# Editing a minibinder against a 2'-5' RNA ligase family protein

The target was a 2'-5' RNA ligase family protein from Methanomicrobiales.

Target sequence: MAPHANYLIEYRFQGSSKHDIRKMILRLTNKFHLHYAQPKRPVPHITLAGGFTANNEKQLVKDFASHCAATPLCRFTVNGFGYFHNPRVVFIDINPSDKLKQFRWDLAQRLQRYCNLKSYDYQEDFAFHATLALHLGASDFAKVRRYIDSQPKPKYKHYMIRATLLKNGKILCEYDFLQRRLLNRSEALDGRLLSRTFQLLDDFFKGNYDPNVKLKPQDSIPEQRINVQKEESHSIVQTIFSFIRSTLGKP

Starting binder sequence: GDDDDDDDDDDEEFEYNMNLIASAFEQLKRQGITFDQVEKMVRDEMGDELSPDNLDQLVKLLRKLWDSEGDDRRKAFRELYRWLKDIAN

Backbone model:
């Protein structure tokens, strides 16, 4: 009998935020000699569920994919730094939208019937965070905290553009909320597909694409009919935000 | 001068922006969007650009505008616009 695989579901940061957070992790590791506890090649992420084991991988993939497919594009904000004292963790504080909170909670409820989730995965007040350093000794924790407290606080809006299901630390599959499809490992690692995802995100910001409409082959829902009501409401709301920002003197 | 108090009523920018926002709100209402949904979007979008107190006041003024009709709409927009200009300093 093969040993049980370890699974994890996370959002992996992409683009410039991936680069910036990775640099921050590496700077801390090098400055405070944290190689005893930190990975050599960090992957900035937000854990959504796990590590956990499961005895039916096909069902796990099916439930993961169907749950993602039913979920709209979710927002969160990066909002400064935070610390856990037990265990000792330094992290970027994440403020999820209500839709992201619900996505995570519903995912945990759906998986608990056949996955061995941890007790904190069942908590409704789950703390979203992106780890910068973990497994720190007390002296290193204090030093890292003082350093981080002196740094500019990151503060920006972000979208969970993908969700990744990992098996033993490697991508098993990844759901893309802009393209609205499940990617295998090869596709998840393909930079050209990621570039397409970012183009769709830009189109969403311009009011030219709504990732929350079930897109079908053209004969079912032509692109011209992607719509008008949902896309117009996003565009209308952006008009309100532009007015507010302009009046406040913001770029 | 003995009178500088009527600039707000003659401001072409004021009239343009008032009509723009009023039209936006009417279009959202026609689509069945509630103000609770608008409030959610405003808090999600502006929540890290404004203090909590300023965010609460913004939402309050937007709700007042959303709920207003006719002559009261102009008054509600002026209150919002002046407040935004005040905190911009």
């Amino acid at each position: 009998m093969a040993p049980h695989a370890n699974y994890l579901i996370e959002y992996r940061f992409q683009g410039s935020s991936k680069h910036d957070i990775r640099k921050m992790i590496l700077r801390l590791t090098n400055k405070f000699h944290l190689h005893y506890a930190q990975p050599k090649r960090p992957v900035p992420h937000i854990t959504l569920a796990g590590g956990f084991t499961a005895n039916n991988e096909k069902q796990l993939v099916k439930d993961f994919a169907s749950h993602c497919a039913a979920t709209p594009l979710c927002r969160f904000t990066v909002n400064g730094f935070g610390y856990f004292h037990n265990p000792r963790v330094v992290f970027i504080d994440i403020n999820p939208s209500d839709k992201l909170k619900q996505f995570r909670w519903d995912l945990a409820q759906r998986l608990q019937r056949y996955c061995n989730l941890k007790s904190y995965d069942y908590q409704e007040d789950f703390a979203f965070h992106a780890t910068l350093a973990l497994h720190l000794g007390a002296s290193d924790f204090a030093k890292v905290r003082r350093y981080i407290d002196s740094q500019p606080k990151p503060k920006y809006k972000h979208y969970m553009i993908r969700a990744t299901l990992l098996k033993n630390g490697k991508i098993l599959c990844e759901y893309d909320f802009l393209q609205r499809r499940l990617l295998n490992r090869s596709e998840a690692l393909d930079g050209r597909l990621l570039s397409r995802t970012f183009q769709l995100l830009d189109d969403f910001f311009k009011g030219n694409y709504d990732p929350n409409v079930k897109l079908k082959p053209q004969d079912s829902i032509p692109e011209q009919r992607i719509n008008v009501q949902k896309e117009e409401s996003h565009s209308i709301v952006q008009t309100i935000f532009s007015f507010i920002r302009s009046t406040l003197g913001k770029p | 001068g003995d009178d500088d108090d009527d600039d707000d009523d003659d401001d072409e920018e004021f009239e343009y922006n008032m009509n723009l926002i009023a039209s936006a709100f009417e279009q959202l209402k026609r689509q069945g969007i509630t103000f609770d949904q608008v409030e959610k979007m405003v808090r999600d979008e502006m929540g890290d650009e404004l203090s909590p107190d300023n965010l609460d006041q913004l939402v309050k003024l937007l709700r007042k505008l959303w709920d207003s009709e006719g002559d009261d709409r102009r008054k509600a927009f002026r209150e919002l616009y002046r407040w935004l200009k005040d905190i911009a300093n």

Every structure and binding outcome described here came from computation, and none was measured.

## Helices 2 and 3

We began with M41F + L58W, which was predicted to destabilize the complex. In the starting binder, Met41 of helix 2 rested against the target's Val237, and Leu58 of helix 3 against its Ile244. Both edits kept the hydrophobic character, but traded an aliphatic chain for a bulky, rigid ring. The rings may not have fitted, although this variant could not be placed reliably enough to tell. We kept the starting design.

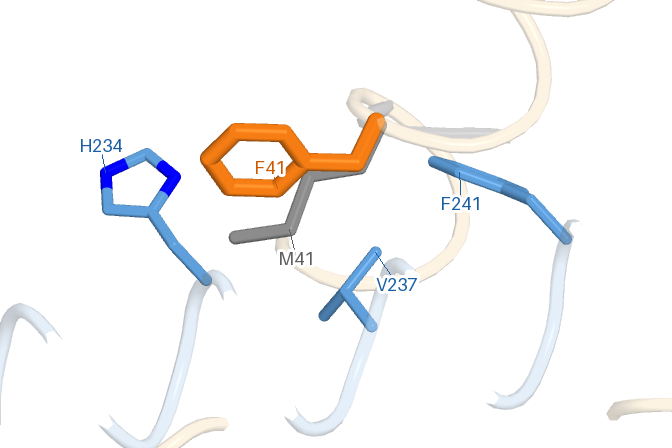
M41F is overlaid on the earlier pose near the target's His234, Val237 and Phe241, with the old side chain in gray, the new one in orange and target residues in blue. These views use one predicted model apiece and draw its polar contacts as dashes; only those that persist from model to model count as bonds in the text.

## The N-terminal loop and helix 1

With D9E + E15M, predicted affinity was higher. Neither of the original side chains had a consistent partner on the target. Now the pose shifted, and Glu9, in the binder's acidic N-terminal loop, formed salt bridges with the target's Lys170 and Arg185. Met15, in helix 1, settled against the target's Gln38 and Pro39.

Glutamate reaches one carbon farther than aspartate, and methionine offers a proline ring a nonpolar neighbor. Either could have helped, but they arrived together, so we could not divide the credit. This became the best design so far.

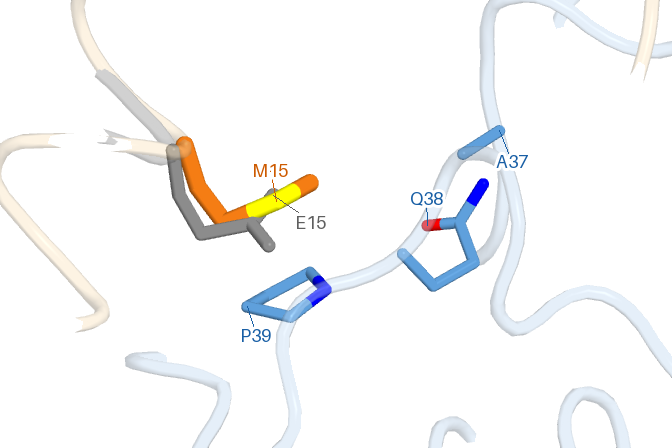
E15M is shown by the target's Ala37, Gln38 and Pro39, with the old binder overlaid on the new pose.

Y16F came next, and was expected to make a stronger binder. Tyr16, in helix 1 of the binder, had lain against the target's Leu8, Asn168 and Gly169. Phenylalanine kept those neighbors and added the target's Asn6, while elsewhere the binder's Val42 lost contact with the target's Phe241.

All that was removed here was a hydroxyl. A polar group is costly to bury without a good hydrogen-bond partner, so a reasonable inference is that this site suited the bare ring. We carried Phe16 forward.

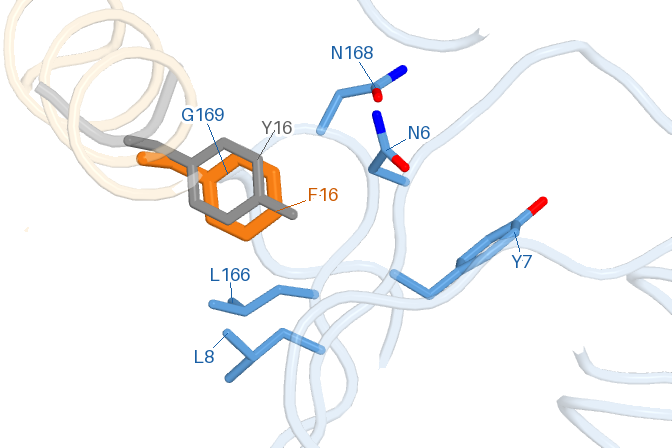
Y16F is shown among the target's Asn6, Tyr7, Leu8, Leu166, Asn168 and Gly169.

D4I + E9I left predicted affinity about the same. In the binder's loop, Asp4 had only grazed the target's Leu189, whereas Ile4 lay against the target's Lys40. Position 9 had no lasting contact before or after, because the Glu9 salt bridges had not persisted in the Phe16 design. So an added contact did not amount to an overall gain, and neither edit was kept.

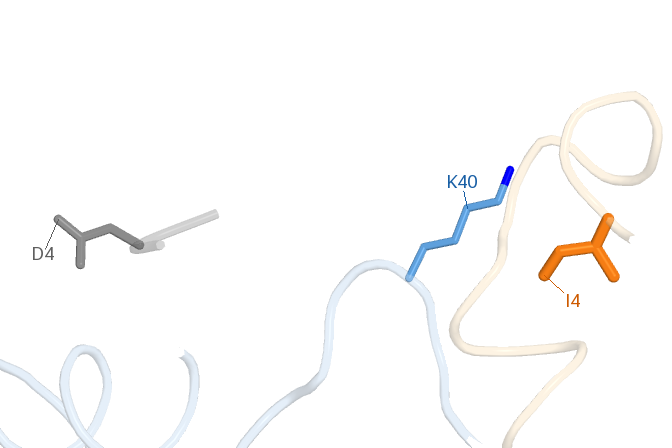
D4I is shown near the target's Lys40, with the old binder overlaid on the new pose.

The pair D6N + A22V was predicted to stabilize the complex. Position 6 of the binder's loop lost a negative charge, but had no regular partner in either form. In helix 1, Ala22 had hardly reached the target's His135, and the larger valine made proper contact with it. The binder's Glu9 also regained its salt bridge to the target's Arg185, while its Asp71 left the target's Tyr36.

Filling a small gap with valine is a plausible explanation, though no variant tested it alone. Both edits went into the best design so far.

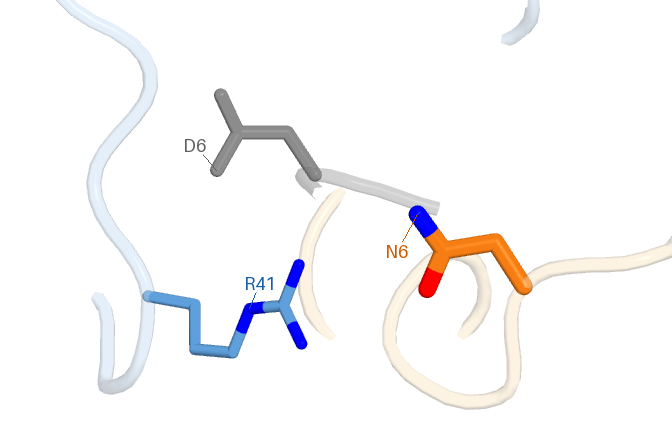
D6N is shown near the target's Arg41, with the old binder overlaid on the new pose.

N6L + L20Q was expected to be a much weaker binder. The binder's Leu6 picked up only a glancing contact with the target's Arg185. In helix 1, Leu20 had sat against the target's Asn6 and Thr239; glutamine retained only Thr239. The pose shifted, and the binder's Gln31 met the target's Ser233. A polar amide may have been a poor substitute for leucine's nonpolar surface, although the loop edit could also have contributed. We dropped both.

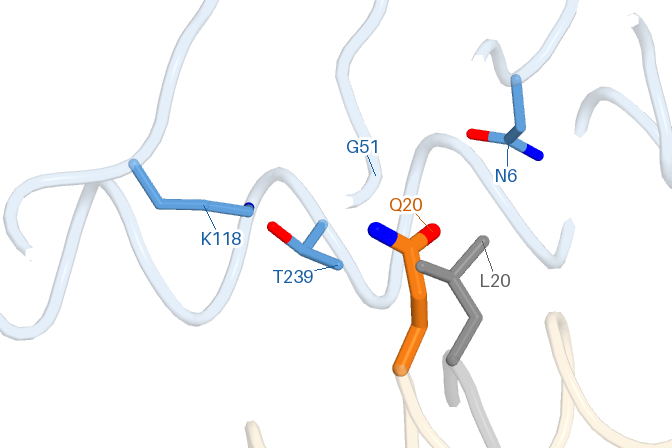
L20Q is shown with the target's Asn6, Gly51, Lys118 and Thr239.

For D11M + M41F, predicted affinity was far lower. Asp11, at the end of the binder's loop, had rested against the target's Lys40 and hydrogen-bonded to its backbone. Methionine could not make that bond and found no stable partner. The binder's Phe41 still touched the target's Val237, as Met41 had, but the overall pose was different.

This was the second unfavorable variant containing Phe41. That raised a suspicion about the ring, but each time it had a companion edit. The best design so far was unchanged.

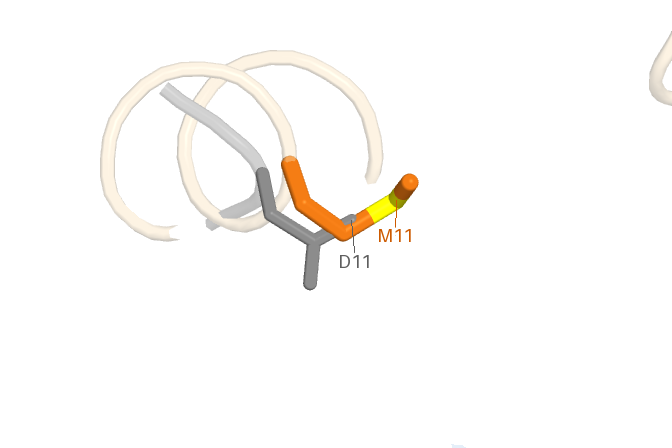
D11M is shown with the old binder overlaid on the new pose, and no target residue is close enough to be drawn.

## Helix 4 and the acidic stretch

E13R + L84W was predicted to destabilize the complex severely. The binder's Glu13, early in helix 1, had formed a salt bridge with the target's Lys170, so arginine would put like charges together. Its Leu84, in helix 4, had nestled among the target's Phe243, Ile244, Thr247 and Leu248, where tryptophan might be too large. Both explanations remained conjecture, since no trustworthy pose emerged. We kept neither edit.

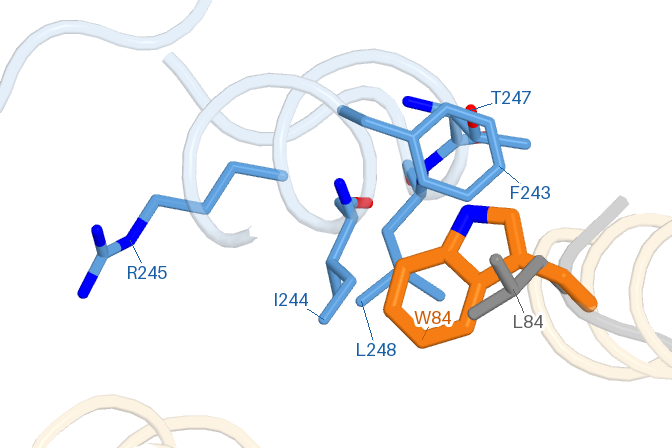
L84W is overlaid on the earlier pose near the target's Phe243, Ile244, Arg245, Thr247 and Leu248.

Predicted affinity was lower with N6W + R74T. Tryptophan in the binder's loop found no lasting partner. In helix 4, Arg74 had hydrogen-bonded to the backbone of the target's His35 and leaned on its Tyr36. The shorter threonine stayed against Tyr36 and bonded to that residue's backbone instead.

Elsewhere, the binder's Gln31 and Asp71 gained contacts, while its Glu13 and Glu49 lost the target's Lys170 and Lys250, respectively. These mixed changes pointed to no clear cause, and the variant was set aside.

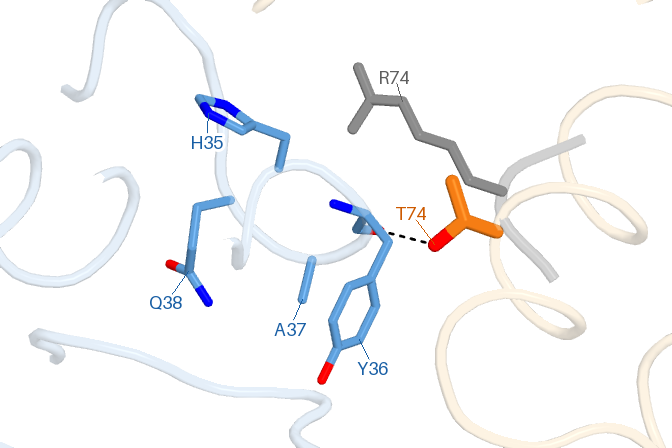
R74T is shown beside the target's His35, Tyr36, Ala37 and Gln38.

Y81F made essentially no difference to predicted affinity. With or without its hydroxyl, this ring in the binder's helix 4 lay against the target's Phe243 and Thr247, suggesting that the ring was what mattered. Notice that the same chemical edit had been favorable at position 16. Notice, too, that the binder's Glu13 and Glu49 lost the same lysine contacts as in the previous variant, this time without an overall penalty. Tyr81 stayed.

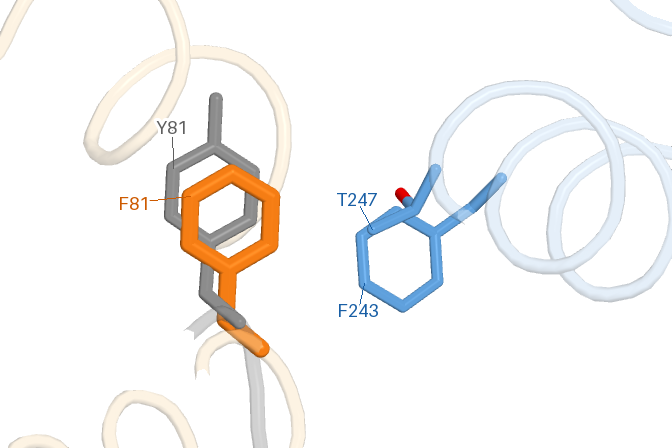
Y81F is shown against the target's Phe243 and Thr247.

N19P + L58V + D72E was expected to bind about as well as the best design so far. In the binder's helix 1, Pro19 brushed the target's Leu134 and His135, just as asparagine had. Shortening Leu58 to valine loosened its contact with the target's Ile244, and position 72 in helix 4 had no regular partner either way.

The binder's Asp11 let go of the target's Lys40, Glu12 replaced Glu9 as the partner of the target's Arg185, and Phe16 reached the target's Leu166. Gains and losses may have canceled, and we did not adopt the variant.

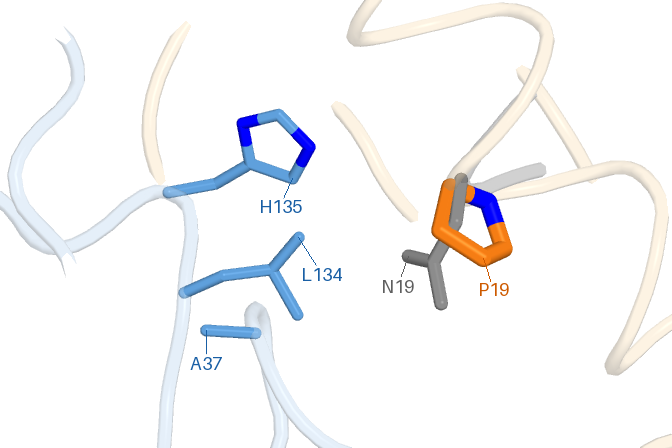
N19P is shown near the target's Ala37, Leu134 and His135.

The single edit E9A was expected to give a far weaker binder. The binder's Glu9 had been salt-bridged to the target's Arg185; alanine merely touched the target's Gly169. The pose shifted, and despite some new contacts, the binder's Asp11 and Glu13 lost their links to the target's Lys40 and Lys170.

Why, then, had isoleucine been tolerated here? It came with another edit, in a design where Glu9 had no steady salt bridge. And when Glu9 let go in the previous variant, Glu12 took over. The cost therefore seemed to depend on context. We retained Glu9.

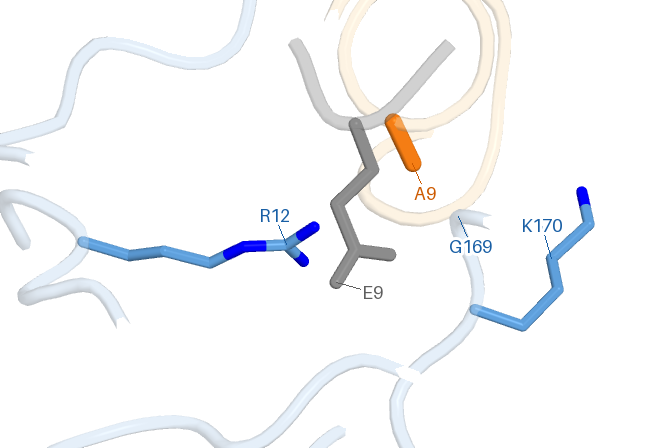
E9A is shown near the target's Arg12, Gly169 and Lys170, with the old binder overlaid on the new pose.

With E12R + L62I + R74K, predicted affinity fell sharply. The binder's Glu12 had lightly touched the target's Arg12 and Val43, its Leu62 in helix 3 had skimmed the target's Ile244, and its Arg74 had bonded to the target's His35 backbone. Reversing a charge near a target arginine could have been repulsive, but with several edits and no dependable pose, the cause stayed open. None was carried forward.

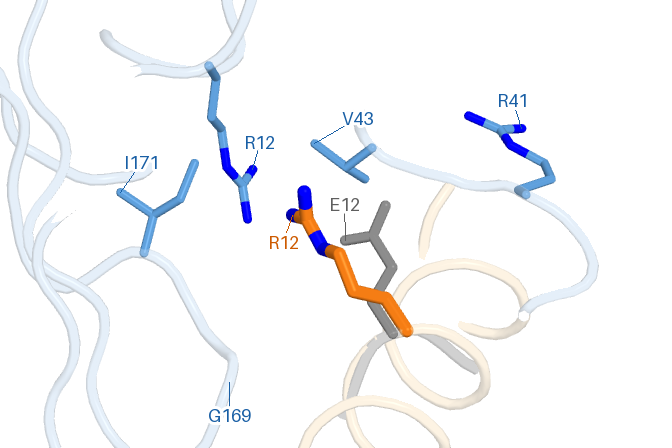
E12R is overlaid on the earlier pose near the target's Arg12, Arg41, Val43, Gly169 and Ile171.

## Helix 1 and its neighbors

N17H + N19P + A88G was predicted to stabilize the complex. The binder's Asn17 had touched only the target's Phe243. Histidine kept that contact and hydrogen-bonded to the target's Asn6 and Asn168, as suits a ring that can both donate and accept. Pro19 remained at the fringe of the interface, and Gly88, in helix 4, largely gave up alanine's contact with the target's Leu248.

As in the earlier Pro19 variant, the binder's Glu12 took over the target's Arg185, Phe16 reached Leu166, and Asp11 released Lys40. Glu12 now also lay against the target's Lys170. Since that earlier variant had been neutral, His17 looked the likeliest source of the gain, though it was not isolated. This became the best design so far.

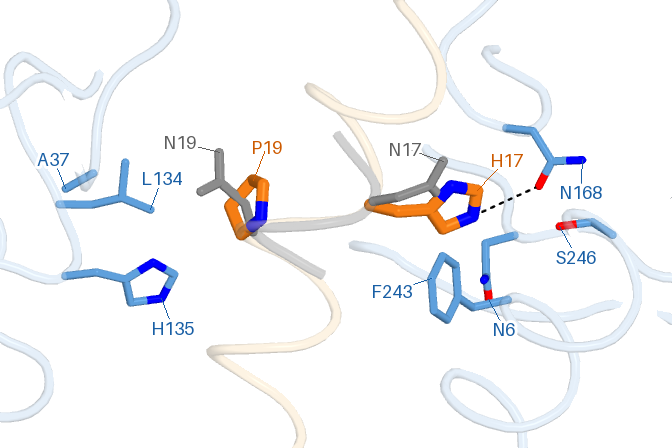
N17H and N19P are shown with the target's Asn6, Ala37, Leu134, His135, Asn168, Phe243 and Ser246.

D11Y was predicted to destabilize the complex greatly. The binder's Asp11 no longer had a steady partner, and tyrosine found the target's Pro39 and Gly169. But the pose shifted: the binder's Glu12 lost the target's Lys170 and Arg185, and His17 lost its hydrogen bond to the target's Asn6. New contacts, including a salt bridge from the binder's Asp5 to Arg185, apparently did not compensate. Asp11 may have helped position this region even without touching the target, and we kept it.

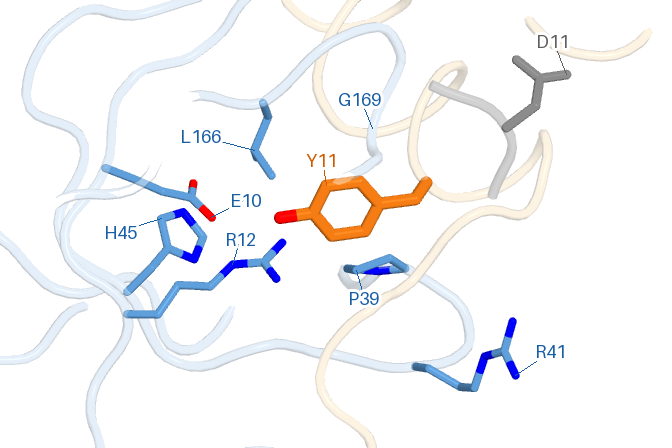
D11Y is shown near the target's Glu10, Arg12, Pro39, Arg41, His45, Leu166 and Gly169, with the old binder overlaid on the new pose.

F16M + H17N was expected to be a much weaker binder. The binder's Phe16 had been surrounded by the target's Asn6, Leu8, Leu166, Asn168 and Gly169, whereas methionine only skirted the target's Gly51. Returning position 17 to asparagine removed the hydrogen bonds and left just the contact with the target's Phe243. The pose shifted, and the binder's Glu12 and Val22 lost their partners too. The adjacent rings probably anchored this end of helix 1, though their shares could not be separated. Both stayed.

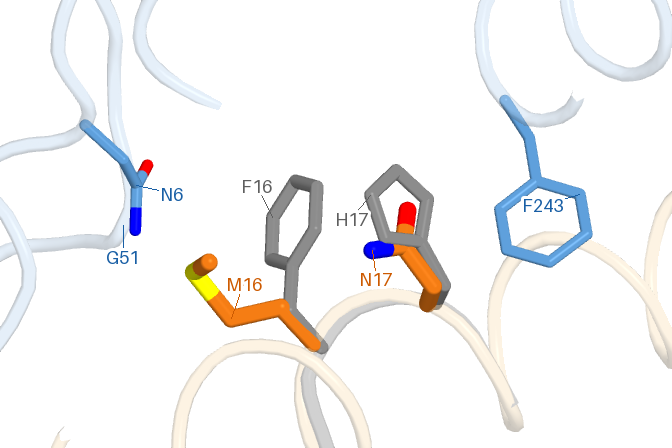
F16M and H17N are shown with the target's Asn6, Gly51 and Phe243, with the old binder overlaid on the new pose.

## The interface as a whole

The best design overall carried D6N + D9E + E15M + Y16F + N17H + N19P + A22V + A88G. Its predicted affinity was far higher than that of the starting design, and its interface was modeled with confidence.

Final binder sequence: GDDDDNDDEDDEEFMFHMPLIVSAFEQLKRQGITFDQVEKMVRDEMGDELSPDNLDQLVKLLRKLWDSEGDDRRKAFRELYRWLKDIGN

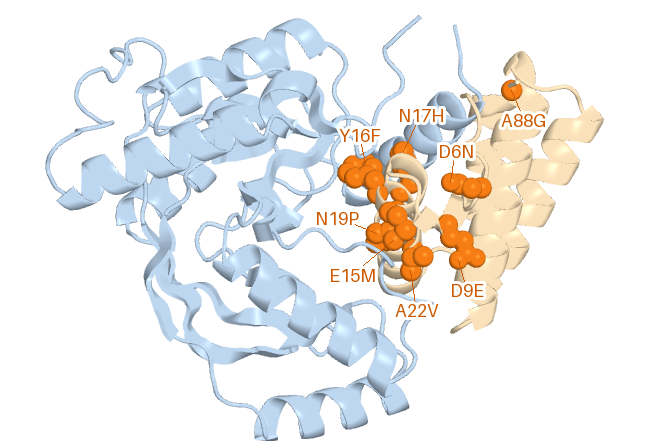
The whole final complex is shown with the target in pale blue, the binder in pale orange and side chains that differ from the start as orange spheres.

So what did this target want? The predictions favored keeping a largely hydrophobic face against its helix from Ile236 to Leu248. The binder supplied this through Leu20, Ile21, Phe25, Leu28, Met41, Leu58, Phe77 and Leu84, with either tyrosine or phenylalanine at 81. Its Glu45 and Glu49 paired with the target's Arg245, although neither was varied.

In the binder's helix 1, the predictions favored phenylalanine at 16 near the target's Leu8. The favored combinations also had methionine at 15 against the target's Pro39, hydrogen-bonding histidine at 17 between its Asn6 and Asn168, and valine at 22 against its His135. An acidic side chain, Glu9 or later Glu12, met the target's Arg185.

The predictions disfavored alanine at binder position 9 and tyrosine at 11. With less certainty, because the edits came in groups, they argued against arginine at 12 or 13, methionine at 11 or 16, glutamine at 20, large hydrophobic residues at 6, replacing Arg74, and bulky rings at 41, 58 or 84.